# Side-chain changes in a nanobody designed against Bgt-51729

The target was Bgt-51729 from Blumeria graminis: MKFLGAASTGAITSLLLLVPAALGTQVYTCYRSQPLSKALIDDLARYATADQVYENDPGYGDRQVHKTHRFSKNKDATGSVDYLIQIVGPQNTIMVFEYSSHSWLECPLS

The starting nanobody, numbered sequentially along its chain, was: QVQLQESGGGLVQAGGSLRLSCAASGSTSGITQMGWYRQAPGKQREFVAISLDGDTYYAGSVKGRFTISRDNAKNTVYLQMNSLEPEDTAVYYCNVLRRGVGYWGQGTQVTVSA

Structure prediction before any mutation:
């Protein structure tokens, strides 16, 4: 049985990722800032390193954080926004966090 | 199809400033992202700054000291580097993404002396 609904569902998103004029690009949705594209995060994650894994990072000790990369976005109205990329677990999963209200808040991928 | 020409590197004392430029030529329609990366001797290339869809992003190590800007009419990206430290010494590379394909310049040397 084939699932249809590509125009309004994940099937279209998956198909568009296979087509050069892709639509339905996945994004990391953050608390305060605008969404970050998966393409941007994948590129920046290539620069993650093991020497900047700190005790105050989210999930320290719990999620096998291998590498991190820290970067910021300069915003007109609210000043800069700080971000953390973590490479975690046995599958090297990427997690993204926004620094807000004195803590790292996860930006889920959708 | 895209050619990149960096300029503005050189020798500067700590605390000083430099402005890098990178002009893109050739097939420049469809450039979405322009940015700067750097590589110090014996180290891996690292991200410095990018301009993407009107937004700017910076590595934590340069936040507040470096400013990326872009002149779309000239297809040129700039990096204003202030409060330079010896640890900023590297070859700085311009990078552009055009329709999902990345292009790199040849690099420009920045040397920051104590």
């Amino acid at each position: 049985m084939k699932f249809l609904g590509a125009a309004s569902t994940g099937a279209i998103t998956s198909l568009l990722l296979l087509v050069p004029a892709a639509l339905g690009t996945q994004v990391y949705t953050c608390y305060r800032s605008q969404p970050l594209s998966k393409a941007l995060i994948d590129d920046l994650a290539r620069y993650a390193t093991a020497d900047q894994v700190y005790e105050n990072d989210p999930g320290y000790g719990d999620r096998q954080v291998h590498k991190t990369h820290r970067f910021s976005k300069n915003k007109d109205a609210t000043g800069s926004v700080d971000y953390l990329i973590q490479i975690v677990g046995p599958q090297n999963t990427i997690m993204v966090f926004e620094y807000s209200s004195h803590s790292w808040l996860e930006c889920p991928l959708s | 199809q895209v050619q990149l020409q960096e300029s503005g590197g050189g020798l500067v004392q700590a605390g000083g400033s430099l402005r890098l430029s990178c002009a893109a030529s050739g097939s420049t329609s469809g450039i979405t992202q322009m940015g700067w990366y750097r590589q110090a001797p014996g180290k891996q290339r690292e991200f410095v700054a990018i301009s993407l869809d009107g937004d700017t992003y910076y590595a934590g190590s340069v936040k507040g000291r470096f400013t990326i800007s872009r002149d779309n009419a000239k297809n040129t990206v700039y990096l204003q580097m202030n409060s330079l430290e010896p640890e900023d010494t590297a070859v700085y590379y311009c990078n552009v993404l055009r329709r999902g394909v990345g292009y790199w310049g040849q690099g420009t040397q920045v040397t920051v002396s104590a």

All structures and binding effects were predicted by computation rather than measured.

## The CDR1 loop and the CDR2 strand

The first step changed T to V at binder position 28, and predicted binding was about as strong as in the starting design. Neither residue at this CDR1 site made a lasting contact with the target, so replacing a hydroxyl with a methyl group probably had little to act on. The starting sequence remained the working design.

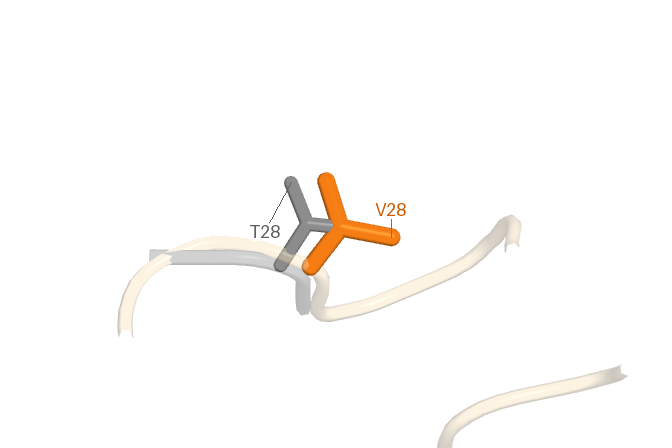
T to V at position 28, with the old side chain in gray and the new one in orange; target residues, blue in the close-ups, are too distant to appear here. In every panel, a dashed line is a polar contact in that particular model; the discussion ignores those that don't recur across predictions.

Taken on its own, D to E at position 55 appeared to disfavor predicted binding. D55, in CDR2, lay against target K73 and formed a salt bridge with it, whereas the variant could not be placed reliably on the target. Glutamate preserved the charge, which suggested that its extra length was the difficulty. D55 was retained.

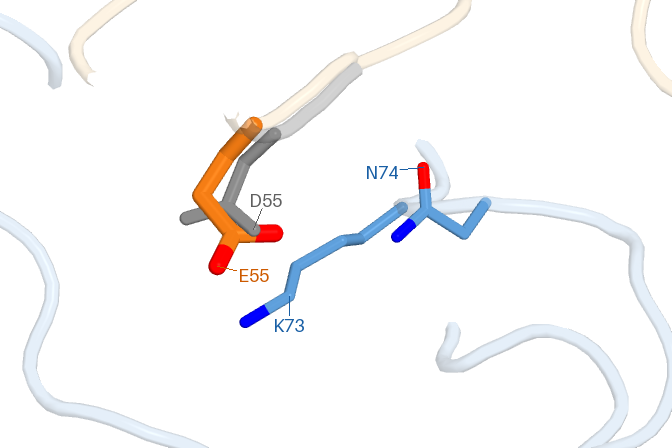
D to E at position 55, with target K73 and N74.

Changing T to H at position 56 was predicted to preserve the affinity of the working design. Both residues formed a backbone-to-backbone hydrogen bond with target N74. Such a bond does not use the side chain, which may explain why a larger ring was tolerated. The change was not kept.

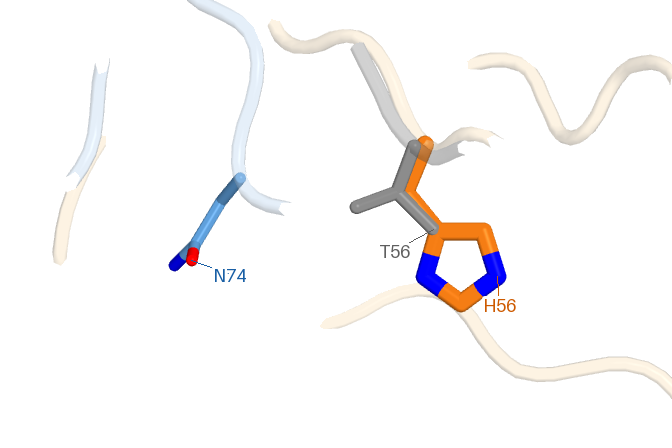
T to H at position 56, with target N74.

When Y was changed to M at position 58, predicted affinity rose. The backbone of this CDR2 residue was hydrogen-bonded to that of target S72 both before and after, so the contacts did not explain the gain. Flexible methionine may have fitted beside the target strand more easily than a rigid ring. The M58 variant became the working design.

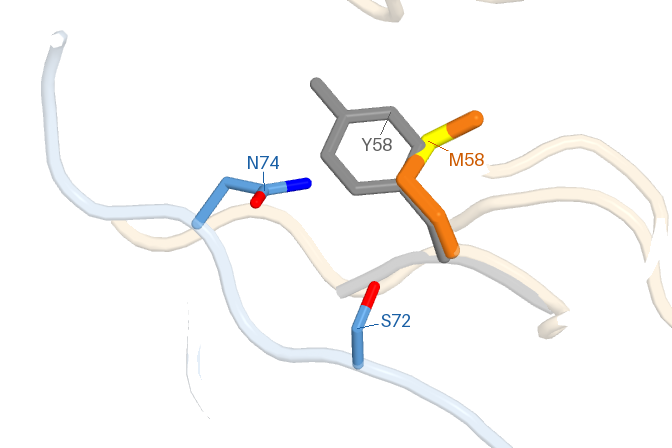
Y to M at position 58, with target S72 and N74.

The next step repeated T to V at position 28, now alongside M58: essentially no change in predicted binding. Once again neither side chain engaged the target steadily, and T28 stayed.

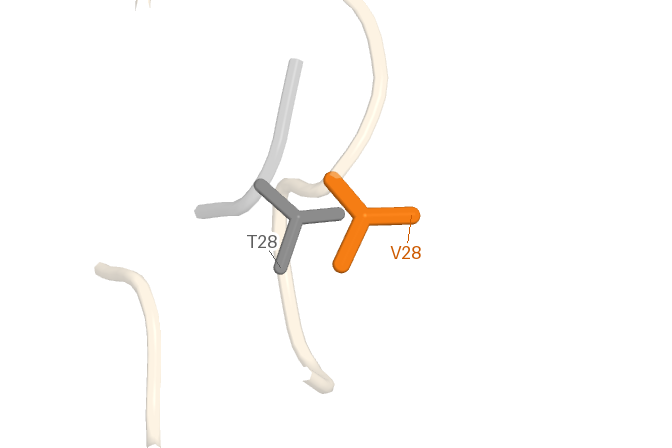
T to V at position 28, with no target residue near enough to be drawn.

## CDR2 side chains around target L40 and K73

For the modelled complex, Y to H at position 57 was a strongly affinity-reducing change. Y57 had rested against target L40, in a helix, and F71 and K73, in a strand; with histidine, no dependable binding arrangement emerged. The smaller, more polar ring probably covered this largely hydrophobic surface less well. Y57 was retained.

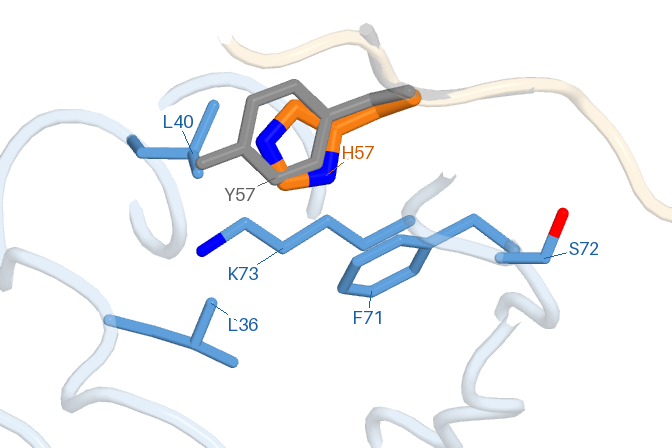
Y to H at position 57, overlaid on the earlier design's pose, with target L36, L40, F71, S72 and K73.

With D changed to K at position 55, predicted binding was far weaker than in the working design. The change removed the acidic partner of target K73, and the binder's placement became uncertain. Setting one positive charge beside another plausibly turned attraction into repulsion. The variant was discarded.

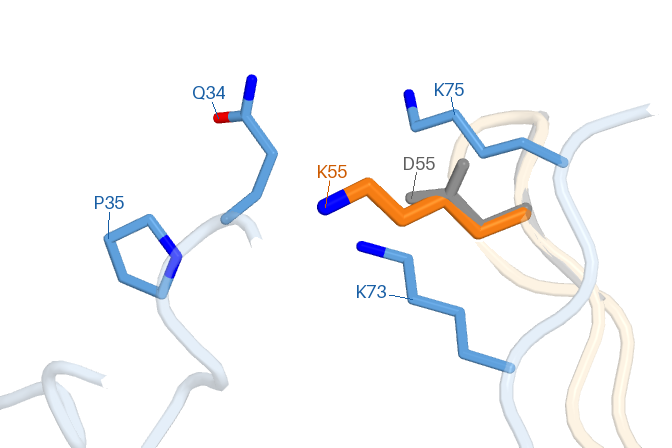
D to K at position 55, overlaid on the earlier design's pose, with target Q34, P35, K73 and K75.

By itself, Y to L at position 57 appeared to disfavor predicted binding heavily. The tyrosine's packing against target L40, F71 and K73 gave way to a complex that could not be modelled with confidence. Hydrophobic character alone therefore seemed insufficient, perhaps because branched leucine lacks the reach and flat face of an aromatic ring. The working design was unchanged.

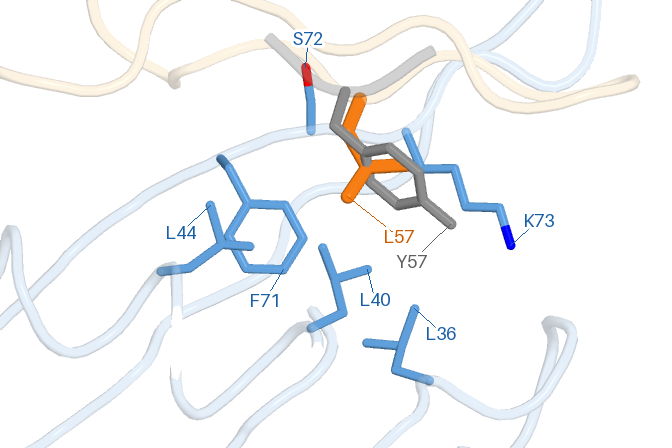
Y to L at position 57, with target L36, L40, L44, F71, S72 and K73.

Changing D to E at position 55, this time in the design carrying M58, was predicted to reduce affinity. Here the variant could be placed: E55 still lay against target K73, but the salt bridge made by D55 was absent. This supported the inference that an extra methylene group carried the carboxylate out of position. D55 again stayed.

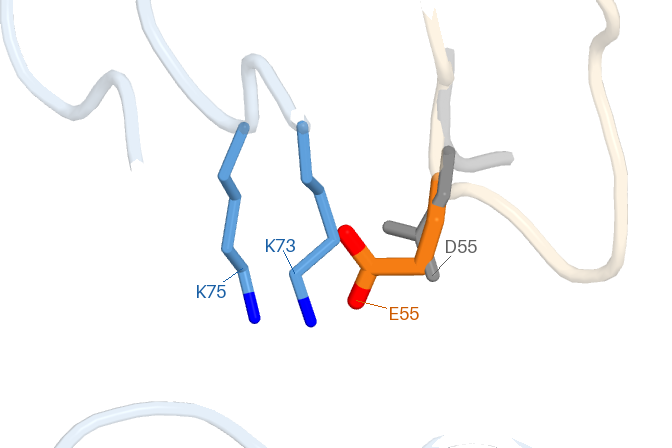
D to E at position 55, with target K73 and K75.

When M was changed to E at position 58, predicted affinity fell sharply. M58 had shared a backbone hydrogen bond with target S72, while the variant had no well-defined position on the target. Tyrosine and methionine had both supported that bond, so the cost may have come from bringing a charge into a partly enclosed site, although the contacts did not establish this. M58 was kept.

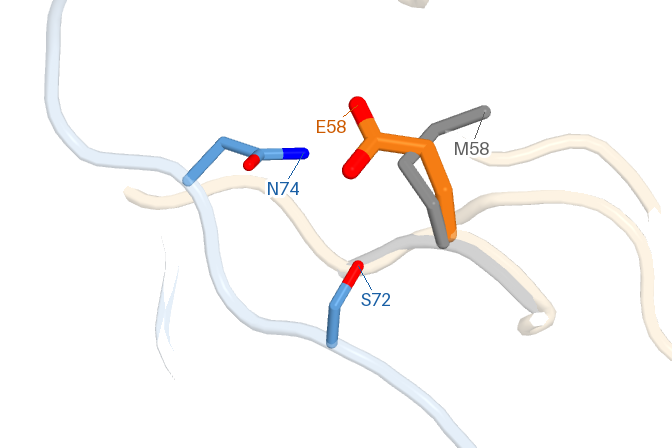
M to E at position 58, overlaid on the earlier design's pose, with target S72 and N74.

The following step was D to A at position 55: a large predicted regression from the working design. Alanine could not replace the salt bridge to target K73 and offered little surface for packing, and the resulting complex was uncertain. Since a neutral residue also fared poorly, the acid seemed to contribute an attraction of its own. The change was dropped.

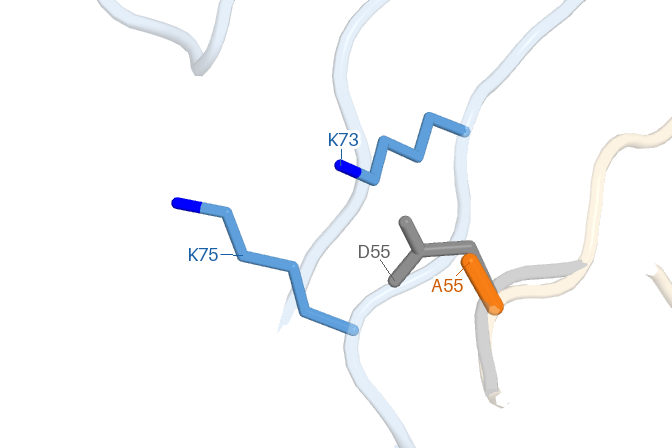
D to A at position 55, with target K73 and K75.

In the computed complex, Y to N at position 57 greatly reduced affinity. No reliable arrangement replaced the one in which tyrosine met target L40, F71 and K73. A short, polar amide can form hydrogen bonds, but it was probably a poor match for leucine, phenylalanine and the hydrocarbon stem of lysine. Tyrosine stayed in place.

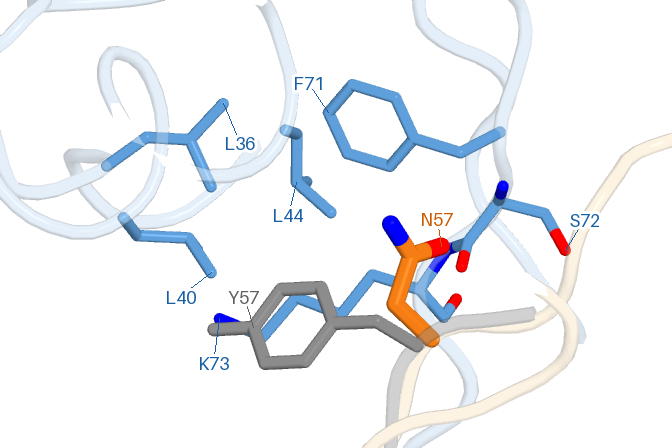
Y to N at position 57, overlaid on the earlier design's pose, with target L36, L40, L44, F71, S72 and K73.

With L changed to W at position 52, binding was predicted to be much weaker than in the working design. L52, also in CDR2, had only grazed target L40, and the tryptophan variant could not be positioned with any certainty. The light contact did not necessarily imply spare room: the bulky indole may have crowded the target helix or disturbed the binder's own loop. L52 was retained.

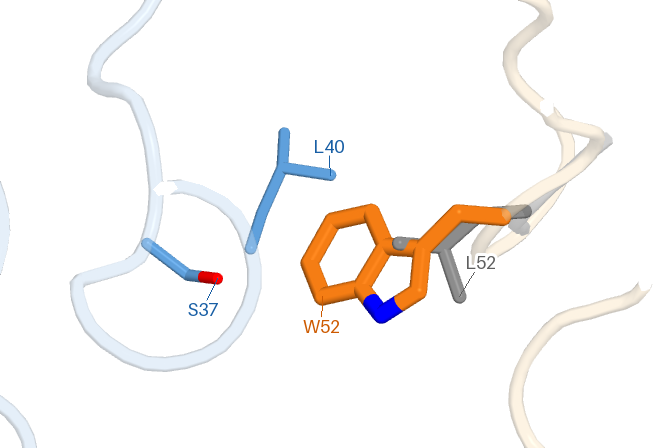
L to W at position 52, with target S37 and L40.

Considered alone, Y to P at position 57 appeared highly unfavorable to predicted binding. Proline removed the aromatic ring that had covered target L40, F71 and K73, and left the mode of binding unresolved. Its constrained backbone may also have distorted the stretch where binder residues 56 and 58 paired with target N74 and S72. It was not carried forward.

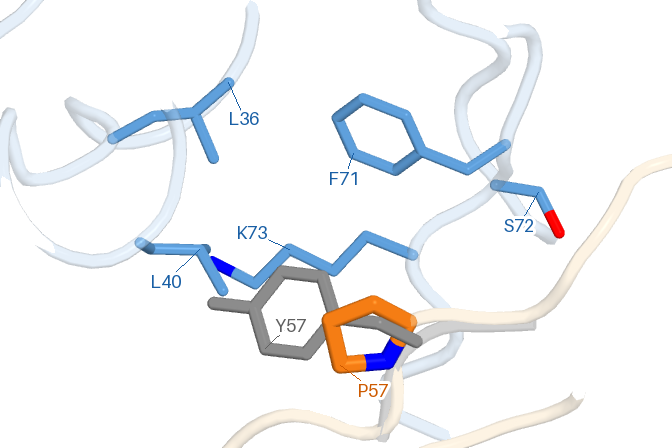
Y to P at position 57, overlaid on the earlier design's pose, with target L36, L40, F71, S72 and K73.

## Binder positions near target D43 and H69

Changing Q to R at position 33 was predicted to enhance affinity relative to the working design. Q33, in CDR1, had made no persistent contact, whereas R33 formed a salt bridge with D43 on the target helix. Arginine's length and positive charge probably let it engage an acid that neutral glutamine had left unused. R33 joined M58 in the working design.

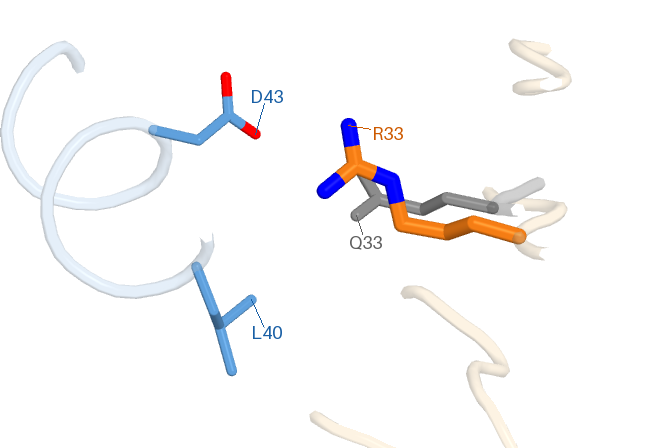
Q to R at position 33, with target L40 and D43.

When A was changed to D at position 59, computed affinity increased. A59, at the end of CDR2, had only brushed target R70 and F71, while D59 formed a hydrogen bond with target H69. A carboxylate can accept a hydrogen bond from histidine, as a methyl group cannot, and this likely accounted for the gain. D59 was adopted.

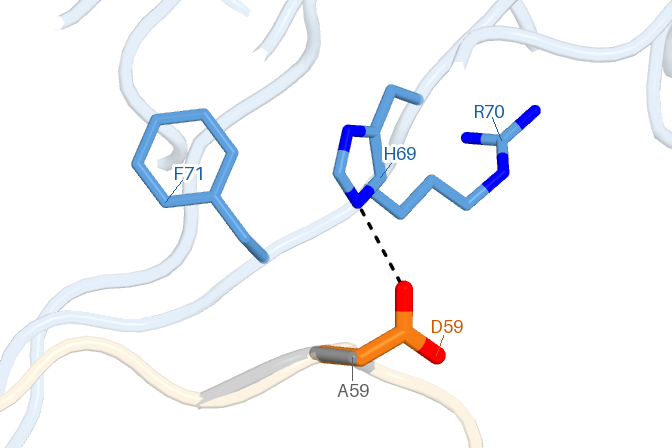
A to D at position 59, with target H69, R70 and F71.

## The whole interface

The best design combined Q to R at position 33, Y to M at position 58 and A to D at position 59. It was predicted to bind far better than the starting nanobody, and its interface was modelled with confidence.

Its sequence was: QVQLQESGGGLVQAGGSLRLSCAASGSTSGITRMGWYRQAPGKQREFVAISLDGDTYMDGSVKGRFTISRDNAKNTVYLQMNSLEPEDTAVYYCNVLRRGVGYWGQGTQVTVSA

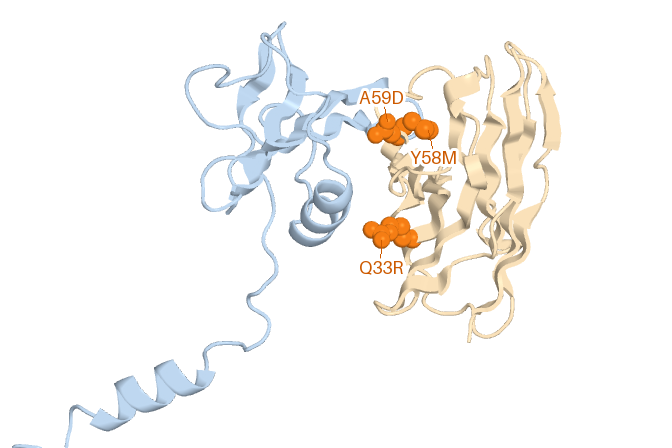
The whole final complex, with the target in pale blue, the binder in pale orange and the changed side chains R33, M58 and D59 as orange spheres.

The modelled interface ran along a target strand, where the backbones of binder T56, M58 and G60 paired with those of target N74, S72 and R70, respectively. In the binder's framework, Y37 lay against target Y47, and F47 against target L44, Y47 and H69. Binder K63 touched target S72 and kept its salt bridge with target D82, although its initial hydrogen bond to target S80 was no longer seen. These framework positions were never varied, so their preferences remained untested.

The predictions favored a binder that preserved this backbone pairing, with tyrosine at position 57 to cover target L40, F71 and K73, and a short acid, aspartate, at position 55 to pair with K73. They also favored arginine at position 33 opposite target D43, aspartate at position 59 opposite target H69, and flexible, uncharged methionine at position 58. The changes tried at positions 28 and 56 made little difference. The predictions argued against lengthening, neutralizing or reversing the acid at position 55, replacing the tyrosine at position 57 with a smaller residue, and introducing glutamate at position 58 or tryptophan at position 52.